# Antibody Fv substitutions against an archaeal DNA methyltransferase

The starting design is an antibody Fv modelled on a patch of loops and helices of an archaeal methylated-DNA–[protein]-cysteine S-methyltransferase. All structures here are computed, so every binding effect is a prediction rather than a measurement.

Target sequence: MNECELIDDLIRYLRGEVVDFSGYEVDLSGLTDFEQEVIKEARKIEYGSVVTYSELAARIRKPNTARAVGNALSKNPAPIVIPCHRVVSKGGIGGYAFGVEAKRRLLKLETKNPGNAAATQGTCNR

Starting design: VH: QVQLVQSGAEVKKPGASVKVSCKASGYPFYSYKMNWVRQAPGQGLEWMGDIDPVLDDAQYDKKFQGRVTMTRDTSISTAYMELSRLRSDDTAVYYCARPPLPRLEDKAMDVWGQGTTVTVSS VL: DIQMTQSPSFLSASVGDRVTITCRASQGISSYLAWYQQKPEKAPKRLIYAASKLDSGVPSRFSGSGSGTEFTLTISSLQPEDFATYYCQQLYSTPYTFGQGTKLEIK

A model of the two together, with the target as the first chain:
């Protein structure tokens, strides 16, 4: 993993750019088979999209495990890179490891218009 | 089947308010923004604003800021647009419309309600 | 706000004609543009999204092109059912403004 590339991509993402994090390896070895399955499925949720906990459970072919899906998402080792903020409850935003307001800001960021995105080259200080 | 059904025609006097409803069916209501567009008689289309039903967060064209409120009730899959301090030039057909999934590339509205005629006359 | 200017505002053409409608943006909008068809007393119907992608069920005689500031909608062989008003809309930044429309009449 190139820490300079990740930091630059995270800065671009937080500025409102669409960034593809699928190329970054994430170590899931400390998680159960179920938790890994949830995390890997959450990683497929596209920028600007949301799914519910019950929809995610259905996608991994374990319907009726929405609460367990939420618990698994709370163990996400790489927030943003693995977009657990895109998993919401049926009636609203749901929970998030860094608080509901952080989740709200990330979701709002992903629905912003492309006209506000800044195009900059980033470098990290190593 | 995906469908947006709006409330019936309204006749209002200047200074009054109107609240138009838009009931969605056939899709997960919370996953899609709802847009409101109006069209005055013989005129073009005018985007008014949208609402994100998950965030309960609306954004409006500045032309309507302070007079328009967009809300939703996720329990009945219904969006609302309320326009206050009505003027005769608010006479128009009001449409609700949703884009396909909220992707950056495809925000254009592919499903439209039937329209609600609001007539403002003294 | 991004202004969208359509030309022409009015067009009269015969069945079988090739028709081109232009939409110009006051600033670059990449390919975040859609085209709609509206018949009298009906809701608009989306034809084209992302400047050039044809909506499902739309006849192949319709096509869109362009990026940046200049876009075109083309009808390669006009049919009687194509009598309508056509609108472009930019989806780059709010407010998501429409062009003023092009009324197409068929002789």
């Amino acid at each position: 993993m190139n820490e300079c590339e990740l930091i630059d991509d995270l800065i671009r993402y937080l500025r409102g750019e669409v960034v593809d994090f699928s190329g970054y390896e994430v170590d899931l070895s400390g998680l159960t088979d179920f938790e890994q399955e949830v995390i890997k499925e959450a990683r497929k949720i596209e920028y600007g999209s949301v799914v519910t906990y019950s929809e995610l459970a259905a996608r991994i072919r374990k319907p009726n495990t929405a609460r367990a899906v939420g618990n698994a998402l709370s163990k996400n080792p790489a927030p943003i890179v693995i977009p657990c903020h895109r998993v919401v409850s049926k009636g609203g935003i749901g929970g998030y490891a860094f608080g509901v307001e952080a989740k709200r800001r990330l979701l709002k960021l992903e629905t912003k218009n492309p006209g506000n995105a800044a195009a900059t080259q980033g470098t990290c200080n190593r | 089947q995906v469908q947006l059904v709006q409330s019936g025609a309204e006749v209002k006097k200047p200074g009054a308010s109107v609240k138009v409803s838009c009931k969605a069916s056939g899709y997960p209501f919370y996953s899609y923004k709802m847009n409101w567009v109006r069209q005055a008689p013989g005129q073009g289309l005018e985007w008014m604003g949208d609402i994100d039903p998950v965030l309960d967060d609306a954004q409006y064209d500045k032309k309507f800021q302070g007079r328009v409120t967009m809300t939703r009730d996720t329990s009945i899959s219904t969006a609302y647009m309320e326009l206050s301090r009505l003027r005769s030039d608010d006479t128009a057909v009001y449409y609700c419309a949703r884009p396909p999934l909220p992707r950056l590339e495809d925000k254009a509205m592919d499903v439209w309600g039937q329209g609600t005629t609001v007539t403002v006359s003294s | 706000d991004i202004q969208m200017t359509q030309s022409p505002s009015f067009l009269s053409a015969s069945v079988g004609d090739r028709v081109t409608i232009t939409c110009r943006a006051s600033q670059g909008i990449s390919s975040y543009l859609a085209w709609y068809q509206q018949k009298p007393e009906k809701a608009p119907k989306r034809l084209i999204y992302a400047a050039s992608k044809l909506d499902s069920g739309v006849p192949s005689r319709f096509s869109g092109s362009g990026s940046g500031t200049e876009f075109t909608l083309t009808i390669s062989s006009l049919q009687p059912e194509d009598f309508a008003t056509y609108y472009c809309q930019q989806l780059y930044s709010t407010p998501y403004t429409f062009g003023q429309g092009t009324k197409l009449e068929i002789k």

Numbering is sequential along each chain. VH Tyr30 rests on target Thr52 and hydrogen-bonds to Glu55. In CDR-H2, VH Val54, Leu55 and Asp57 meet target Val88 and the helix bearing Arg104, Leu107 and Lys108. CDR-H3 reaches target Val18, Glu46, Gly48, Thr111, Lys112 and Pro114, while VL tyrosines cover target Asn113 to Gly115. Each candidate is compared with the reference, the best design so far.

## VH valine 54 to serine, VL tyrosine 92 to tryptophan

Predicted affinity falls. In the reference, VH Val54 lies against target Val88, and VL Tyr92 against target Pro114 and Gly115. Serine offers less nonpolar surface and tryptophan needs more room, but the candidate has no reliable pose to confirm either explanation.

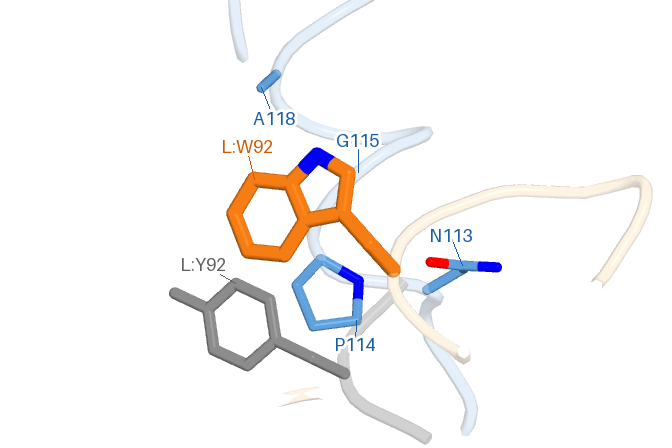
VL tyrosine 92 to tryptophan beside target Asn113, Pro114 and Gly115, with the old side chain gray, the new orange and the target blue. In every panel, a dashed line is a polar contact in that particular model; the discussion ignores those that don't recur across predictions.

## VH tyrosine 30 to tryptophan, VL tyrosine 92 to histidine

Computed binding goes down. Both positions stay aromatic, but VH 30 loses the hydroxyl suited to hydrogen-bonding with target Glu55, and VL 92 offers target Pro114 a smaller, more polar ring. The new contacts are too uncertain to read.

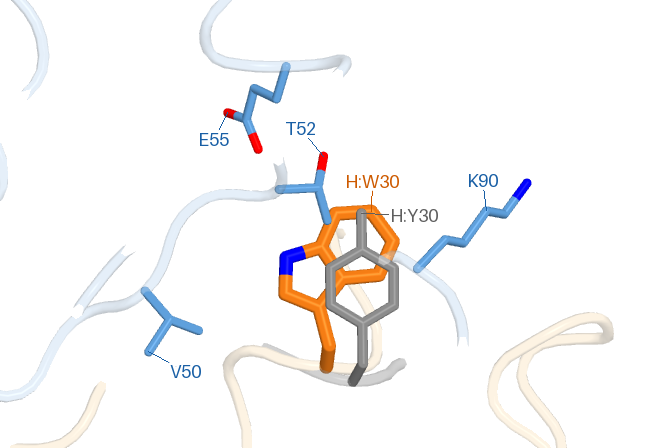
VH tyrosine 30 to tryptophan, with target Val50, Thr52 and Glu55.

## VH valine 54 to serine, VH lysine 107 to tyrosine

The predicted effect is negative. VH Lys107 donates hydrogen bonds to the backbone of target Thr111 and Lys112, which a rigid, neutral tyrosine may struggle to reproduce. The pose is unresolved, and the serine could equally be responsible.

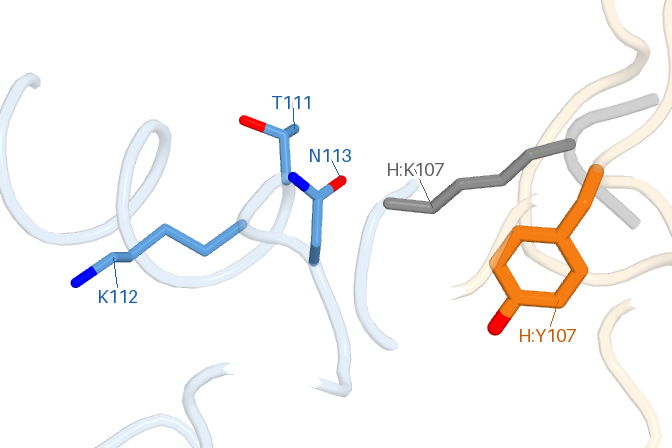
VH lysine 107 to tyrosine, overlaid on the reference pose, with target Thr111, Lys112 and Asn113.

## VH leucine 55 to glutamine, VH arginine 103 to histidine

This pair is predicted to be damaging. VH Leu55 nestles against target Arg104, Leu107 and Lys108, and VH Arg103 forms a salt bridge with target Glu46. No dependable pose emerges, though glutamine plausibly weakens the packing and mostly neutral histidine the charge pairing.

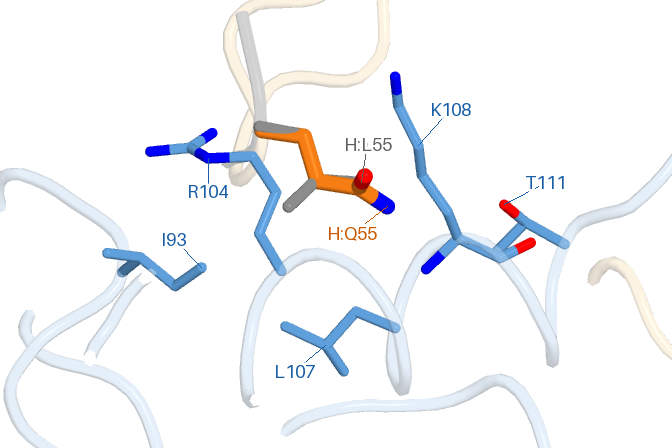
VH leucine 55 to glutamine, with target Arg104, Leu107 and Lys108.

## VH serine 31 to methionine, VL tyrosine 92 to asparagine

Predicted affinity drops. VH Ser31 only grazes target Val50, whereas VL Tyr92 covers target Pro114 and Gly115. Removing that ring seems the likelier cost, but the candidate cannot be placed with confidence, and methionine may contribute.

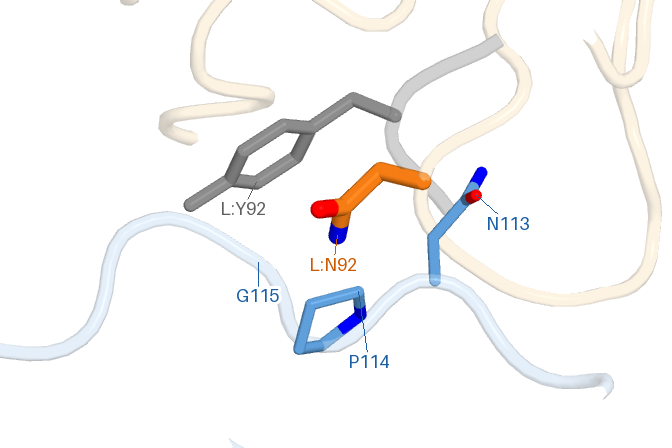
VL tyrosine 92 to asparagine, with target Asn113, Pro114 and Gly115.

## VH lysine 33 to arginine, VH proline 102 to valine

The effect on computed binding is negative. VH Lys33 scarcely reaches target Thr111, and VH Pro102 sits against target Gly48. A broader charged group or a branched residue in CDR-H3 might disturb the fit, but no trustworthy pose shows how.

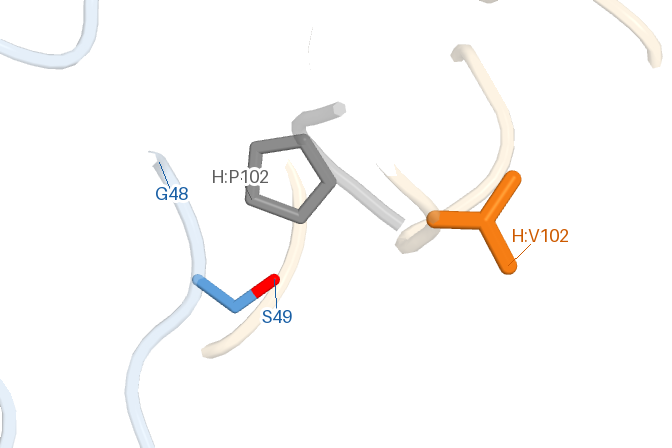
VH proline 102 to valine, overlaid on the reference pose, with target Gly48 and Ser49.

## VH arginine 103 to asparagine, VL tyrosine 32 to leucine

Computed binding declines, and the starting design remains the reference. Asparagine cannot replace the salt bridge from VH Arg103 to target Glu46, and leucine lacks the flat ring that VL Tyr32 offers target Pro114. With the pose uncertain, either loss could matter.

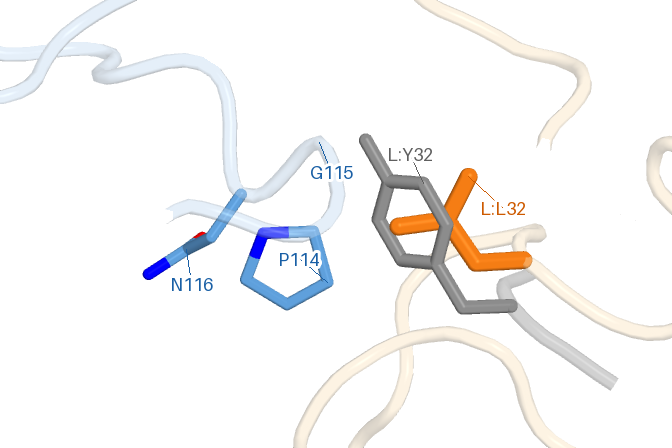
VL tyrosine 32 to leucine, with target Pro114, Gly115 and Asn116.

## VH lysine 107 to arginine, VL leucine 91 to tyrosine

Predicted affinity rises sharply, and both substitutions enter the reference. VH Arg107 keeps the hydrogen bonds to the backbone of target Thr111 and Lys112, extends them to Glu110 and lies against Thr111. Its guanidinium group can serve several carbonyls at once, which probably suits this helix end.

VL Leu91 only brushes target Pro114, whereas VL Tyr91 makes a backbone hydrogen bond with target Asn113. Both positions gain polar contacts along one stretch of the target, so neither takes sole credit.

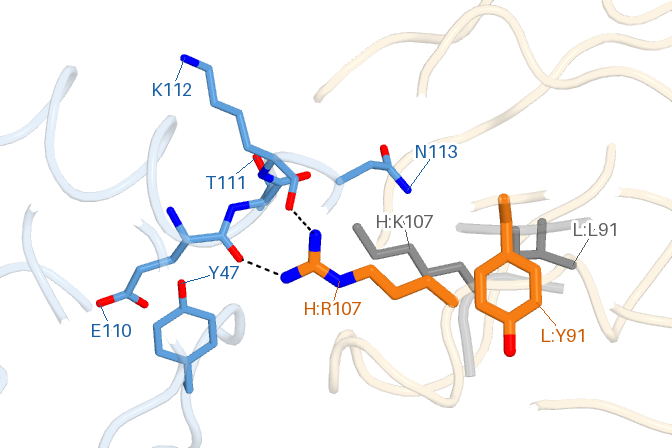
VH lysine 107 to arginine and VL leucine 91 to tyrosine, with target Glu110 through Asn113.

## VH aspartate 57 to asparagine, VL serine 93 to threonine

The predicted effect is negative. Neutral VH Asn57 loses the salt bridge to target Lys108 and hardly meets it. VL Thr93 stays against target Gly115 and adds a hydrogen bond to Asn116, which apparently does not repay the lost charge pair.

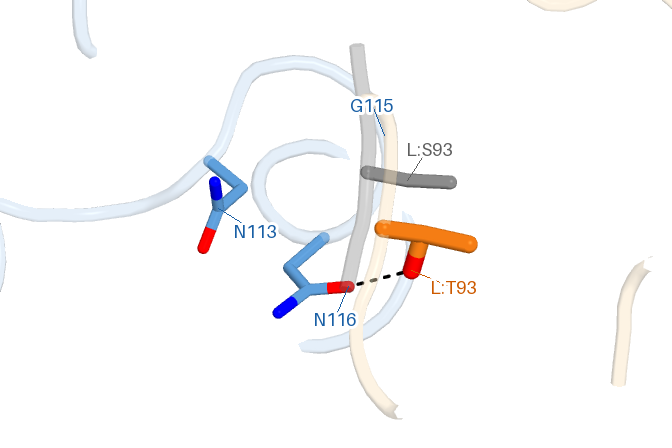
VL serine 93 to threonine, with target Asn113, Gly115 and Asn116.

## VH aspartate 57 to glutamate, VL tyrosine 32 to phenylalanine

The pair is predicted to be tolerated, with no clear gain, so the reference stands. The longer VH Glu57 forms salt bridges with target Arg104 as well as Lys108, and VL Phe32 still rests on target Pro114. This suggests that charge matters more than length at VH 57, and that the hydroxyl at VL 32 is dispensable.

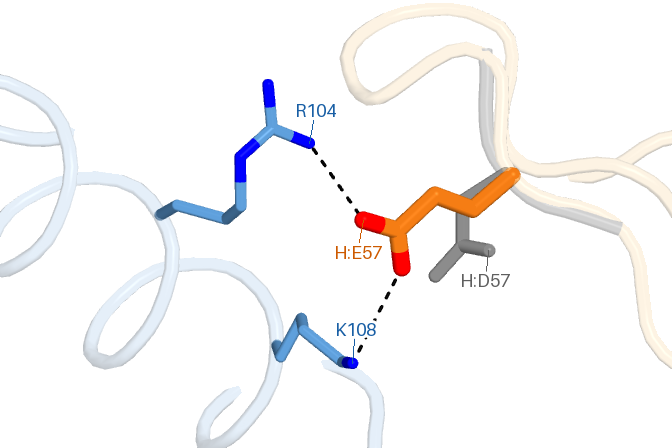
VH aspartate 57 to glutamate, with target Arg104 and Lys108.

## VH proline 99 to threonine, VL tyrosine 96 to leucine

Computed binding goes up, and both substitutions are carried forward. Direct contacts do not explain it: neither residue at VH 99 steadily touches the target, and VL Leu96 gives up the tyrosine's hydrogen bond and packing with target Asn113.

Elsewhere, VH Lys33 gains a hydrogen bond to the backbone of target Thr111, and VH Leu101 settles against that residue. VH Arg107 lets go of Thr111, and VH Pro102 eases off target Gly48. The benefit may come from a rearrangement of the loops.

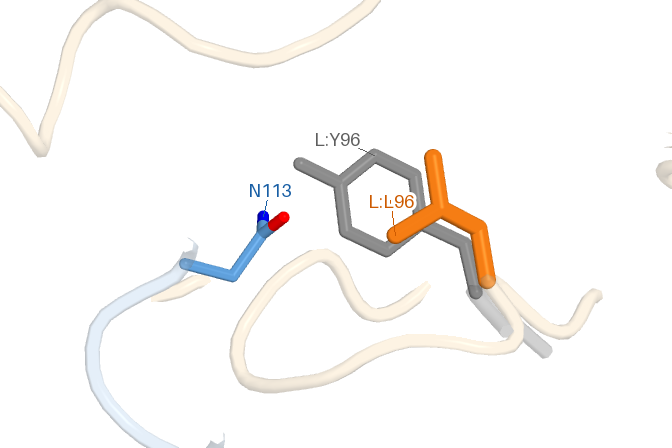
VL tyrosine 96 to leucine, with target Asn113.

## VH proline 102 to isoleucine, VL tyrosine 91 to lysine

Predicted affinity falls. VH Ile102 contacts target Ser49 where proline only skims the loop, and VL Lys91 keeps the backbone hydrogen bond with target Asn113. VH Arg103 gains contacts with target Gly16, Tyr47 and Lys112, but VH Tyr30 leaves target Val50 and VH Arg107 loses its bond to target Glu110. Those losses, or the new charge, may outweigh the gains.

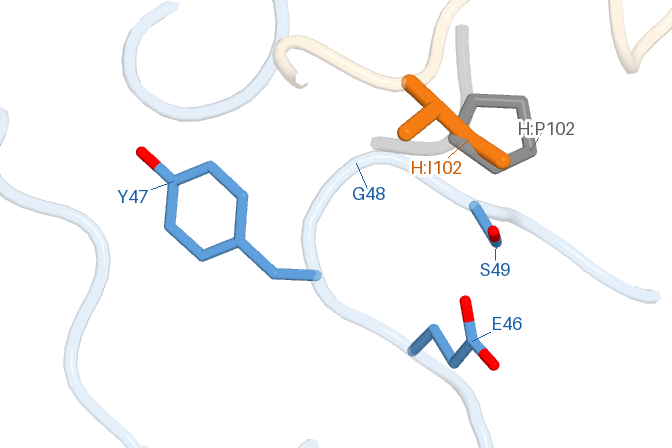
VH proline 102 to isoleucine, with target Glu46 through Ser49.

## VH leucine 55 to tyrosine, VL tyrosine 32 to isoleucine

This candidate's computed binding goes down steeply. Tyrosine may be too large for the place VH Leu55 fills among target Arg104, Leu107 and Lys108, while isoleucine removes a ring from target Pro114. Without a credible pose, both remain inferences.

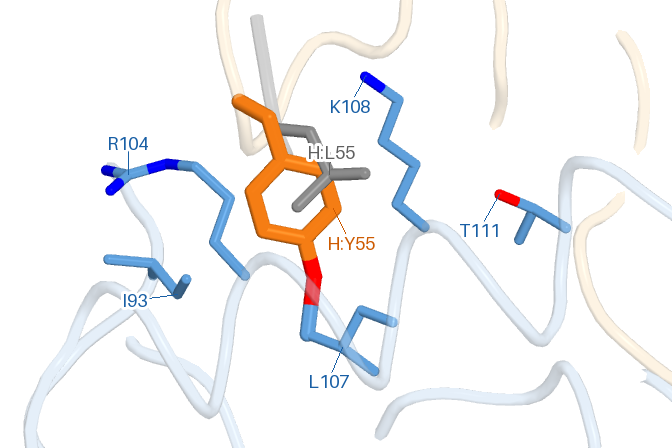
VH leucine 55 to tyrosine, with target Ile93, Arg104, Leu107 and Lys108.

## VH tyrosine 30 to threonine, VH lysine 33 to threonine

These substitutions are predicted to be severely damaging. In the reference, VH Tyr30 spans target Val50, Thr52 and Glu55, and VH Lys33 reaches the backbone of target Thr111. Threonine is probably too short for either role, although the candidate's own placement is uncertain.

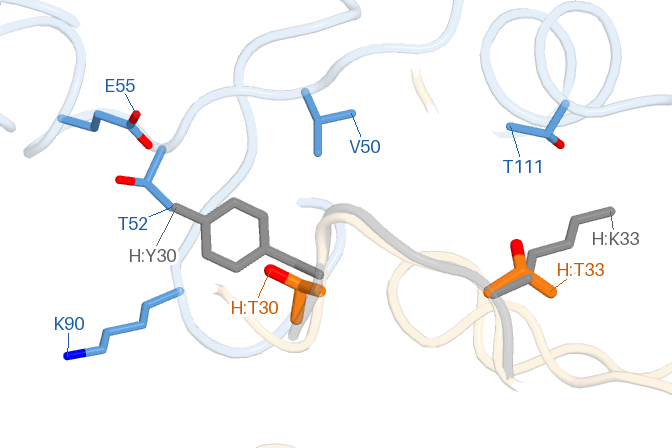
VH tyrosine 30 and lysine 33 to threonine, overlaid on the reference pose, with target Val50, Thr52, Glu55 and Thr111.

## VH leucine 104 to glutamine, VL tyrosine 92 to phenylalanine

Predicted affinity is about level, and neither substitution is kept. VH Gln104 preserves the contact with target Val18 and also meets Pro114. VL Phe92 retains the packing against target Pro114 and Gly115 and the backbone bond to Gly115, suggesting that the ring suffices without its hydroxyl.

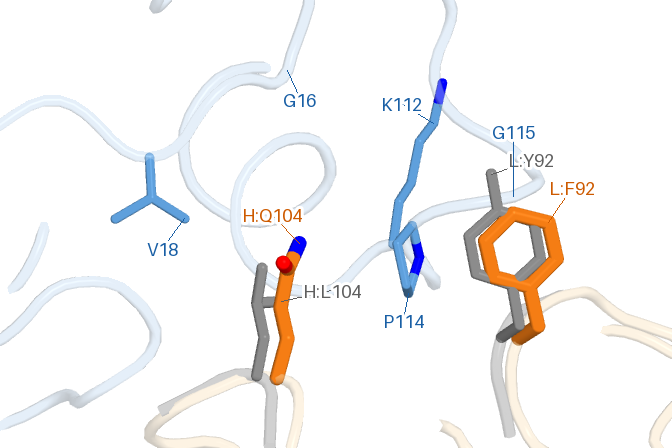
VL tyrosine 92 to phenylalanine and VH leucine 104 to glutamine, with target Val18, Pro114 and Gly115.

## VH serine 31 to glutamine, VH proline 102 to glycine

The pair is predicted to be advantageous and joins the reference. VH Gln31 hydrogen-bonds to the backbone of target Val50, which the shorter serine hardly reaches. VH Gly102 forms a backbone-to-backbone hydrogen bond with target Gly48, plausibly because glycine has the amide hydrogen and flexibility that proline lacks. VH Leu104 also regains contact with target Pro114. Either substitution could account for the gain.

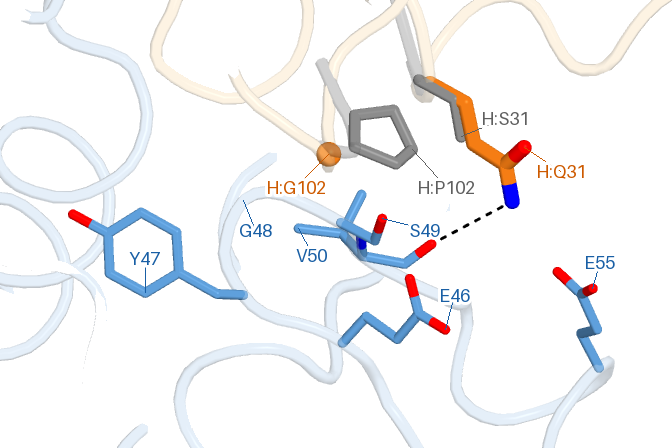
VH proline 102 to glycine and serine 31 to glutamine, with target Glu46 through Val50.

## VH lysine 33 to histidine, VH valine 54 to tryptophan

The predicted effect is strongly negative. VH Trp54 keeps valine's contacts with target Val88 and Ile93, adds Gly92 and Leu107, and hydrogen-bonds to the Gly92 backbone. VH His33 touches target Thr111 but loses lysine's hydrogen bond.

CDR-H3 loosens too: VH Leu101 leaves target Thr111, and VH Gly102 and Arg107 lose their bonds to target Gly48 and Lys112, respectively. The bulky rings may shift the Fv, trading these anchors for local packing.

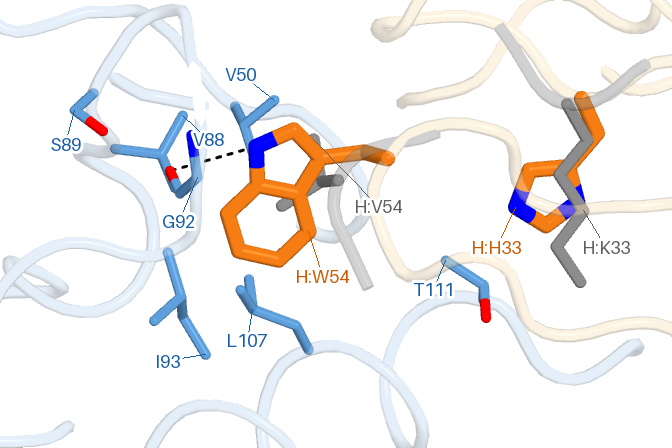
VH valine 54 to tryptophan and lysine 33 to histidine, with target Val88, Gly92, Ile93, Leu107 and Thr111.

## The final design

The best design carries VH serine 31 to glutamine, proline 99 to threonine, proline 102 to glycine and lysine 107 to arginine, plus VL leucine 91 to tyrosine and tyrosine 96 to leucine. Its predicted binding is far better than the starting design's, and its interface is modelled with confidence.

Final sequence: VH: QVQLVQSGAEVKKPGASVKVSCKASGYPFYQYKMNWVRQAPGQGLEWMGDIDPVLDDAQYDKKFQGRVTMTRDTSISTAYMELSRLRSDDTAVYYCARTPLGRLEDRAMDVWGQGTTVTVSS VL: DIQMTQSPSFLSASVGDRVTITCRASQGISSYLAWYQQKPEKAPKRLIYAASKLDSGVPSRFSGSGSGTEFTLTISSLQPEDFATYYCQQYYSTPLTFGQGTKLEIK

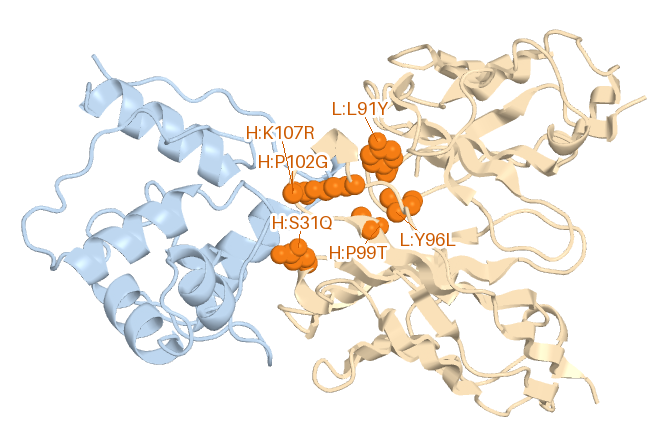
The final complex, with the target pale blue, the Fv pale orange and side chains that differ from the start as orange spheres.

## What the target wants from a binder

The predictions favor hydrogen bonds to the target's backbone. Long polar side chains supply them, from VH Gln31 to target Val50, VH Lys33 to target Thr111, and VH Arg107 to target Glu110 and Lys112. Glycine at VH 102 pairs with target Gly48, and VL Tyr91 engages target Asn113.

For packing, they favor tyrosine at VH 30, modest aliphatic side chains at VH 54 and 55, and tyrosine or phenylalanine at VL 32 and 92 around target Pro114. VH 57 is best kept acidic opposite target Lys108, while VH 104 accepts leucine or glutamine.

Because substitutions come in pairs, these preferences are inferred. The predictions argue against large aromatics at VH 54 and 55, branched residues at VH 102, short side chains at VH 30 and 33, and any added packing that costs the hydrogen bonds to the target's backbone.